Student: The target is a bacterial HMA domain-containing protein.

Target sequence: MGIIEVDIFSEDVDSPEHDVAASFKDLLEEVAEQYKCHLTHFDVQRGMVSFSFDDDELTAKILKILRTGEGDISKSPE

Starting minibinder: SRKRRLVRAAVRFAEKMVEHMRENGEEVEFEIEAEVDEENEEIEIEMKVKAKGKNRKRVIAKLIIIRGLLILIKIIIQKRKNNQ

Co-folded model of the target and the binder:
């Protein structure tokens, strides 16, 4: 079991009810439904989103995708 | 359909995220096109993204997260078709 944390919004987004955060939550709930599991945690604090699913395989897939993307840009000065 | 709902949620989030970045002063060029072929249960998502300006690294990181989620959605849809 794991909680996924991503720093993707500005610091003035600190509620799950903020427009962009609510849209992200809606997407995560739809992903969970398609994978036949549940979104068991979703919180937003100062732009940091934390969430979890009750399926470890989906969680691992998301973490792998996020880490691959971060690795691709770690060297680029752009 | 379920696939259509998932694609709609993904597109809506991507558009909201770009709007959010622009409201925070990020210069982002963004285009997204998504088509759902319900007869073949296939999804085509094309996303063109270009980041400009002084916070380019942070914008690129956020766009990579969005791109990764779109890739995950395509994988989930293709696997569900095979499992039926």

The structures and binding effects are all computed rather than measured, so they may be mistaken.

The first candidate has I65W and I76W in binder helix 2. Ile65 rests against target Ile8 and Leu66, and Ile76 against target Tyr35. What is the impact on binding strength?

Tutor: Predicted strength is about the same, so the starting design remains our reference. Trp65 meets target Val6, Phe24 and Leu66, and Trp76 adds target Gln34, but binder Leu72 loses target Leu58. The larger rings may simply trade some contacts for others.

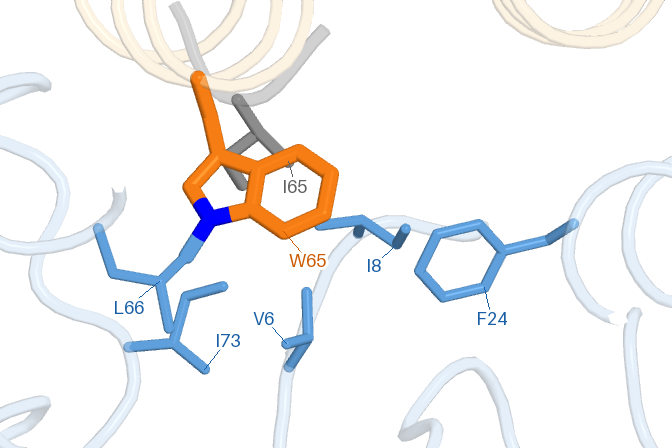
I65W near target Ile8, Phe24 and Leu66, with the old side chain gray, the new one orange and target residues blue. Here and below, any dashes link polar atoms that lie close in one sampled model; some don't hold up in repeat predictions, and the text doesn't count them.

Student: Binder Arg56 has no stable partner on the target, while Ile76 touches target Tyr35. How would R56Y with I76V change engagement?

Tutor: Modelled engagement is essentially unchanged, and the reference stays. Tyr56 finds no partner either, and Val76 reaches target Gln34 and Tyr35, so a smaller hydrophobic side chain seems sufficient there.

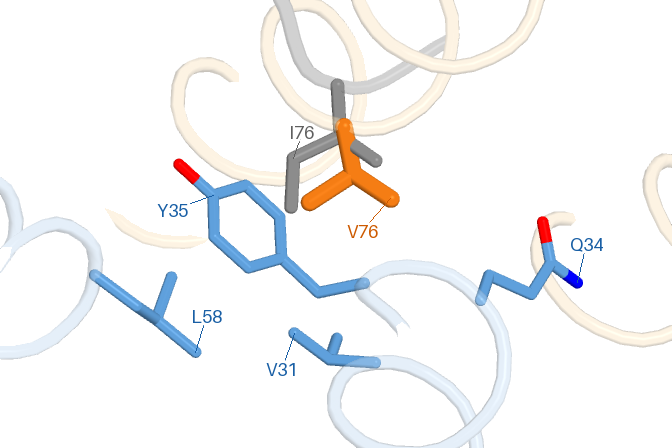
I76V beside target Val31, Gln34, Tyr35 and Leu58.

Student: Next come K62N, I73M and R80E. Binder Lys62 touches target Ile8, binder Ile73 touches target Leu27, and Arg80, in a loop, lies near the similarly charged target Lys36. Stronger or weaker?

Tutor: Neither; they are predicted to be about equal, so nothing carries forward. Asn62 hydrogen-bonds to the backbone of target Ile8, Glu80 removes the like-charge pairing, and binder Arg58 gains a salt bridge to target Asp7. Met73 loses its hold on the target, which may offset those gains.

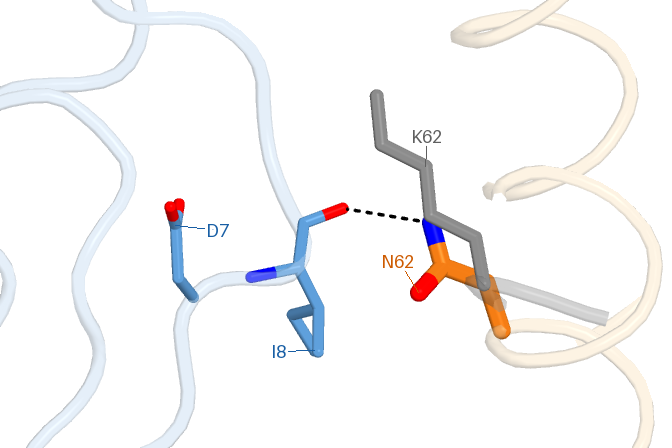
K62N beside target Asp7 and Ile8.

Student: Binder Ile60 makes no lasting target contact, and Lys62 leans on target Ile8. Will the target be bound less tightly after I60H and K62M?

Tutor: No, about equally tightly in the prediction, so we keep the reference. Neither new residue engages the target, which suggests that the Lys62 contact is dispensable.

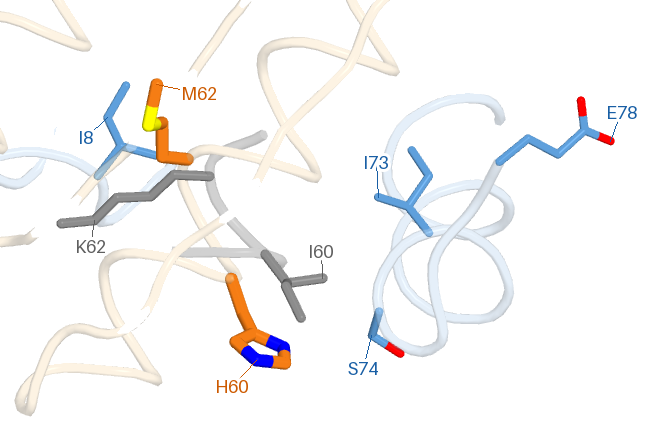
I60H and K62M with target Ile8, Ile73, Ser74 and Glu78.

Student: Binder Leu6, in helix 1, touches target Glu30, Val31 and Gln34. In helix 2, Ile71 has no stable partner, and Leu72 sits against target Leu58, Ile62 and Ile65. How does L6K, I71R and L72F together rank against the reference?

Tutor: The candidate is predicted to be stronger and becomes the reference. Lys6 forms salt bridges with target Glu30 and Glu33, Phe72 keeps the leucine's partners and adds target Lys61, and Arg71 stays unengaged. Charge pairing or fuller coverage of the hydrophobic patch could explain the gain, but the mutations arrive together, so none can take the credit.

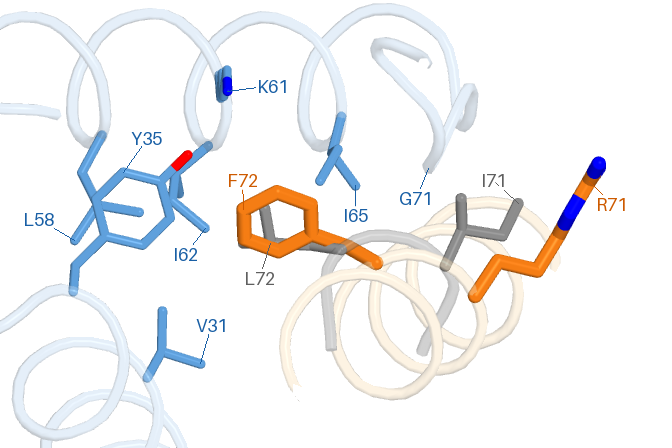
L72F and I71R near target Tyr35, Leu58, Lys61, Ile62 and Ile65.

Student: Binder Ile65 now touches target Leu66, Ile77 grazes target Gln34, and Lys79 has no settled contact. What impact do I65K, I77H and K79E have?

Tutor: Computed binding strength decreases, and they are dropped. Glu79 gains a salt bridge to target Lys61, but binder Lys6 loses its bridges. Lys65 still lies against target Leu66, and placing a charge on that hydrophobic surface may be costly.

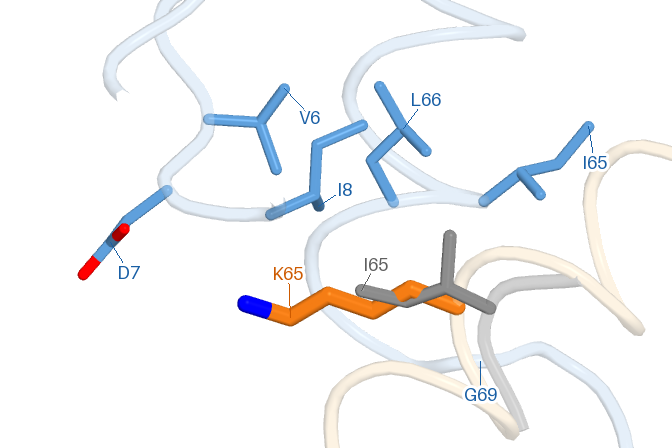
I65K near target Val6, Ile8 and Leu66.

Student: Binder Val49, in strand 2, has no regular target contact, and Ile64, in helix 2, meets target Gly69. How would V49A and I64R change engagement?

Tutor: They strengthen predicted engagement, making this the new reference. Ala49 remains unengaged, and Arg64 still meets target Gly69. Elsewhere, binder Leu69 picks up target Leu27 and binder Ile75 picks up target Ile73, while binder Met17 loses target Ile8. A small shift in the fit is possible, but the mutated residues' own contacts don't explain the gain.

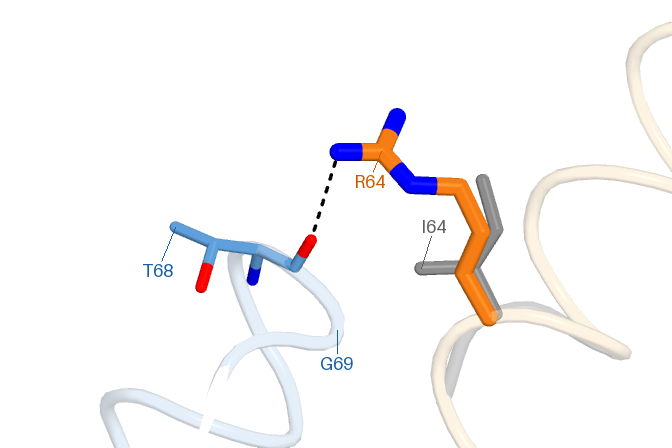
I64R beside target Thr68 and Gly69.

Student: Binder Phe13 nestles among target Phe9, Ser23, Phe24 and Leu27. Binder Leu69 touches target Leu27 and Ile65, and binder Ile73 brushes target Leu27 and Val31. With F13L, L69M and I73V, is binding stronger or weaker?

Tutor: Far weaker by prediction, so the reference stands. No reliable bound arrangement emerges, which leaves no new contacts to read. Losing the aromatic ring from that hydrophobic cluster is a plausible cause, though the other mutations may contribute.

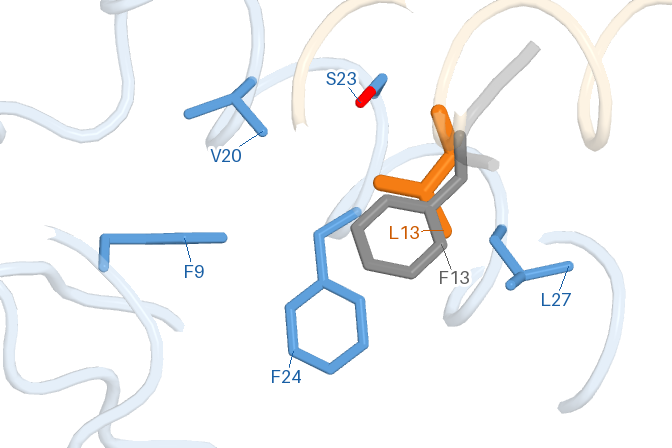
F13L overlaid on the reference's pose, with target Phe9, Ser23, Phe24 and Leu27.

Student: Binder Arg5 forms salt bridges with target Glu30 and Glu33, while Lys79 sits near the positive target Lys61. Will the target be bound less tightly after R5N and K79Y?

Tutor: Yes, much less tightly in the model, and both are discarded. Asn5 only skims target Glu30, and Tyr79 has no stable contact. The likely cost is the lost salt bridges, which a short, neutral asparagine cannot replace.

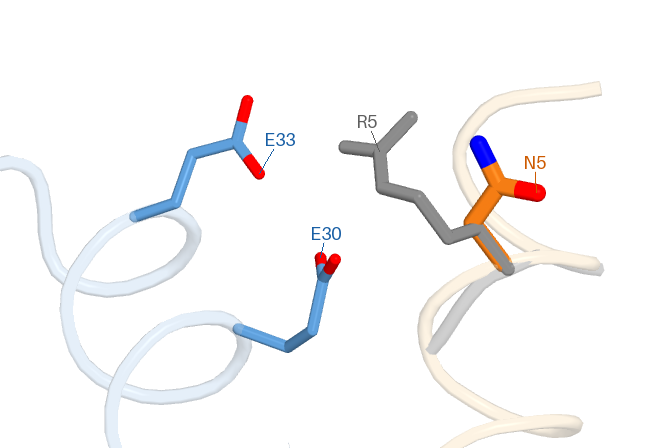
R5N beside target Glu30 and Glu33.

Student: Binder Asn24 hydrogen-bonds to target Ser10, Glu38 is an unengaged loop residue, and binder Ile73 lightly touches target Leu27 and Val31. Which binds more strongly, the reference or the candidate with N24Q, E38D and I73V?

Tutor: Neither; the predictions look equivalent, and the reference stays. Gln24 keeps the hydrogen bond, Asp38 remains unengaged, and Val73 makes the same faint contacts. These conservative swaps apparently preserve the chemistry. They also make I73V an unlikely sole cause of the earlier large drop.

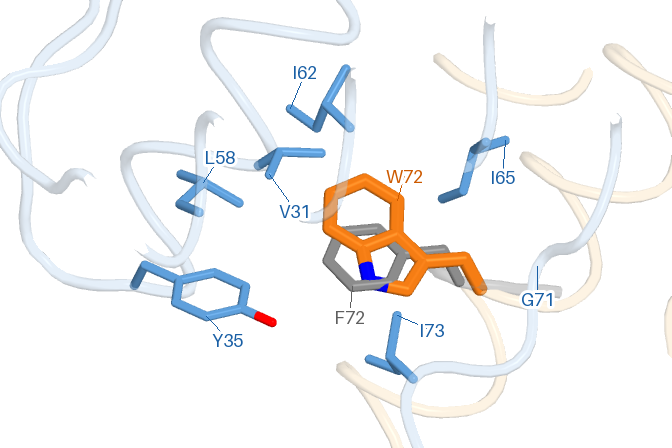
N24Q beside target Ser10 and Asp12.

Student: What about the candidate with K62Y and F72W?

Tutor: That one comes just before the N24Q candidate, and is compared with the same reference. Binder Lys62 grazes target Ile8, while Phe72 lies against target Tyr35, Leu58, Lys61, Ile62 and Ile65. The reference is predicted to bind more strongly and is retained. Tyr62 settles on target Ile8, and Trp72 adds target Val31 and Gly71 while losing Lys61, but binder His20 loses its hydrogen bond to target Ser10. The extra bulk may disturb the fit farther away.

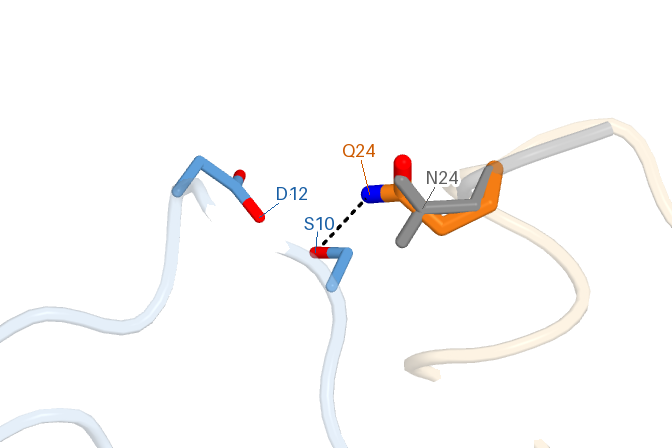
F72W among target Val31, Tyr35, Leu58, Ile62 and Ile65.

Student: Binder Lys16 forms a salt bridge with target Asp19 and touches Val20 and Ser23 beside it. Lys62 brushes target Ile8. Ile76 contacts target Val31, Gln34 and Tyr35. What is the impact of K16H, K62M and I76S?

Tutor: Predicted binding strength decreases sharply, so none is kept. His16 replaces the salt bridge with hydrogen bonds to target Ser23 and the Asp19 backbone, while Met62 and Ser76 make no lasting contact. K62M is tolerated in an earlier candidate, so suspicion falls on the lost charge at 16, the lost hydrophobic side chain at 76, or both.

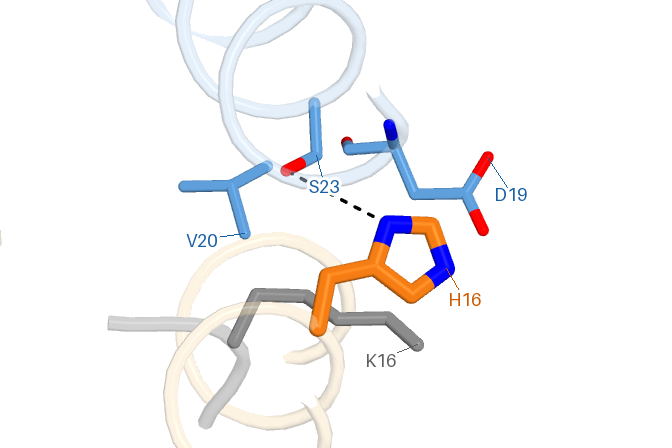
K16H beside target Asp19, Val20 and Ser23.

Student: Binder Lys3 is unengaged, and Lys6 pairs with target Glu30 and Glu33. His20 touches target Phe9, Ser10 and Val20, hydrogen-bonding to the Ser10 backbone. How would K3P, K6L and H20S change engagement?

Tutor: They leave computed engagement about where it is, and the reference holds. Pro3 has no partner, Leu6 returns to target Glu30, Val31 and Gln34, and Ser20 keeps only target Val20. Neither the Lys6 salt bridges nor the His20 hydrogen bond therefore seems essential.

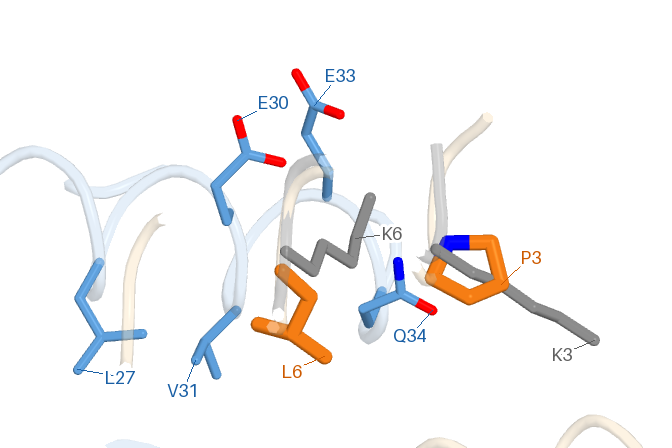
K6L and K3P with target Glu30, Val31, Glu33 and Gln34.

Student: Now take F13Y, I65L and I77W. Binder Phe13 meets target Phe9, Ser23, Phe24 and Leu27, binder Ile65 meets target Leu66, and Ile77 just reaches target Gln34. Stronger or weaker?

Tutor: Much weaker in the prediction, so they are set aside. Tyr13 loses target Phe9, although Leu65 adds target Ile8 and Trp77 rests on target Gln34. Tyrosine's hydroxyl may suit that hydrophobic cluster poorly, but this candidate doesn't isolate it.

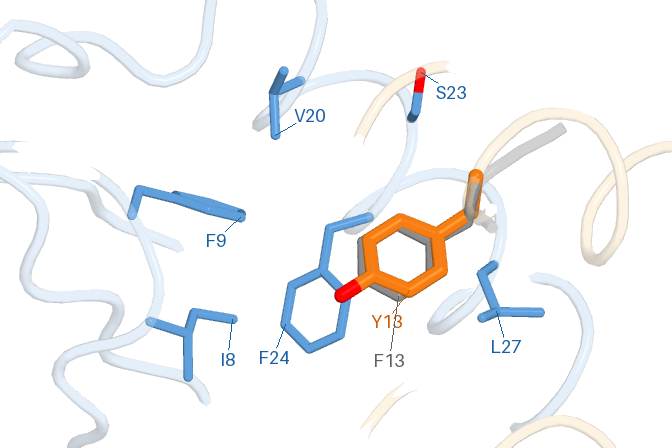
F13Y among target Phe9, Ser23, Phe24 and Leu27.

Student: Binder Arg64 touches target Gly69, Lys79 is near target Lys61, and Lys81 has no partner. Will the target be bound less tightly after R64K, K79V and K81H?

Tutor: No, it is expected to be held about as tightly, and the reference is unchanged. Lys64 grazes target Thr68 and Gly69, while Val79 and His81 stay unengaged. Lys79 seems replaceable, which supports the idea that R5N drives the loss seen alongside K79Y.

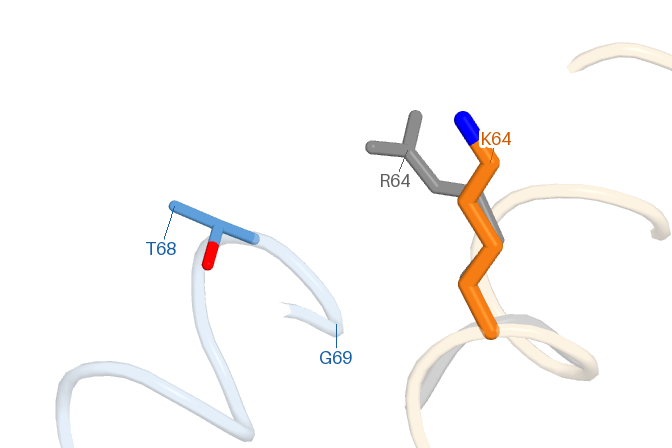
R64K beside target Thr68 and Gly69.

Student: Binder Phe13 occupies its cluster around target Phe24, Met17 touches target Phe9 and Val20, and Leu69 spans target Leu27 and Ile65. How does the candidate with F13W, M17L and L69T rank?

Tutor: The reference is predicted to bind far more strongly and stays. The candidate cannot be placed on the target with any certainty. Tryptophan may be too large, or threonine too small and polar, but there are no contacts to settle it or to clear M17L.

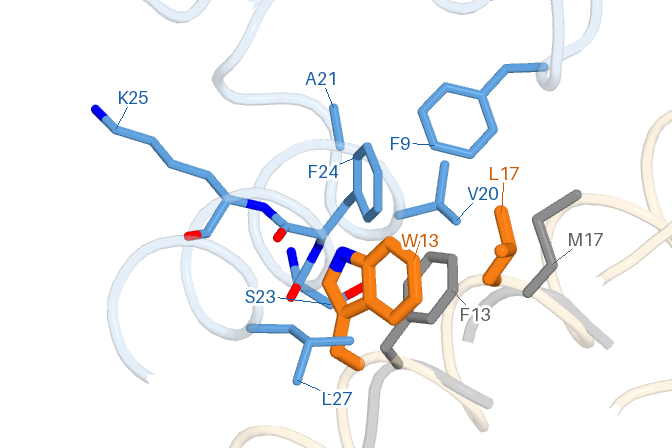
F13W and M17L superimposed on the reference's pose, with target Phe9, Val20, Phe24 and Leu27.

Student: Binder Ala9 sits against target Leu27, and binder Ile65 against target Leu66. What do A9L and I65L do to binding strength?

Tutor: It decreases greatly in the model, so both are dropped. Leu65 keeps target Leu66, but Leu9 meets target Glu30 instead of Leu27, and binder Lys6 loses its bridge to target Glu33. Leucine may not fit where alanine does. Still, both candidates containing I65L fare badly, so it could share the blame.

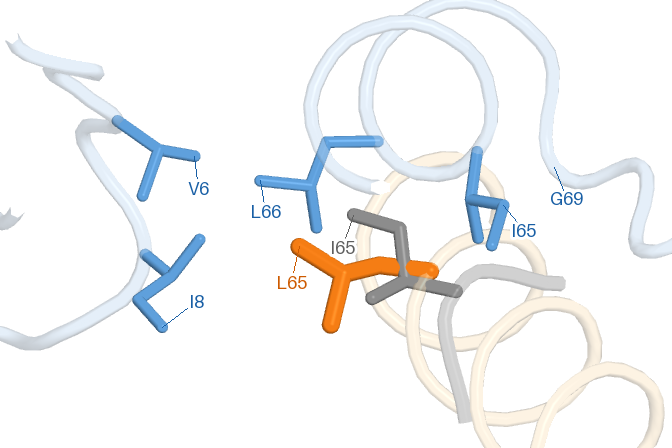
I65L near target Val6, Ile8 and Leu66.

Student: Binder Ala9 touches target Leu27, and Gly68, in helix 2, only skims target Ile65 and Gly69. How would A9E and G68D change engagement?

Tutor: They weaken predicted engagement severely and are not kept. Glu9 lands near the negative target Asp26 and Glu30, and Asp68 presses against the hydrophobic target Ile65. Repulsion, crowding and a poorly solvated charge could all contribute.

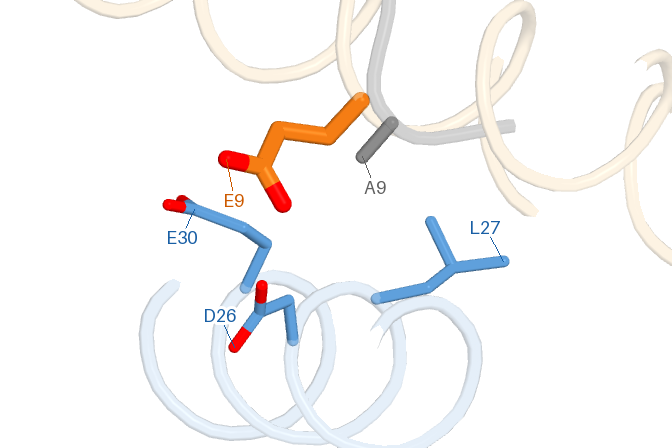
A9E beside target Asp26, Leu27 and Glu30.

Student: Which design comes out best overall?

Tutor: The reference carrying L6K, I71R and L72F, followed by V49A and I64R. It is predicted to bind far better than the start, and its interface is modelled with confidence.

Final sequence: SRKRRKVRAAVRFAEKMVEHMRENGEEVEFEIEAEVDEENEEIEIEMKAKAKGKNRKRVIAKLRIIRGLLRFIKIIIQKRKNNQ

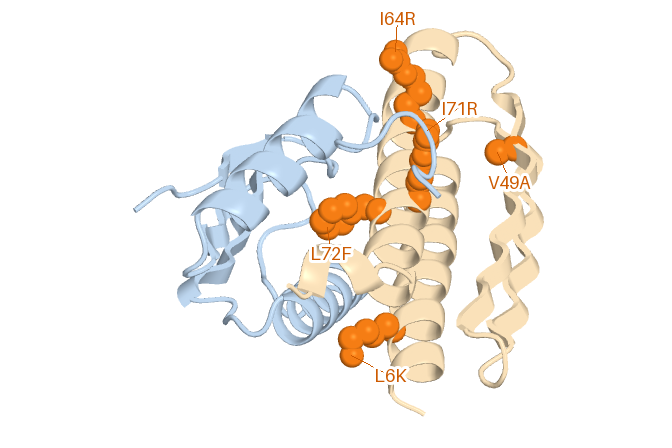
The whole final complex, with the target pale blue, the binder pale orange and side chains that differ from the start as orange spheres.

Student: So what does this target want from a binder?

Tutor: The predictions favor a hydrophobic center flanked by complementary charges. On binder helix 1, that means a small Ala9 against target Leu27, Phe13 among target Phe9, Phe24 and Leu27, and Met17 alongside. Positive Arg5 faces target Glu30 and Glu33, and Lys16 faces target Asp19. Binder positions 6, 20 and 24 look more forgiving.

On helix 2, they favor hydrophobic side chains: Ile65 against target Leu66, Leu69 against target Leu27, Phe72 on the patch around target Ile62, and isoleucine or valine at 76 beside target Tyr35. Arginine or lysine serves at 64.

They disfavor replacing Phe13, putting bulk or negative charge at 9, removing the positive charges at 5 and 16, and placing polar residues at 65, 68, 69 or 76. Extra tryptophan bulk brings no predicted gain. Since every candidate combines mutations, each of these preferences remains an inference.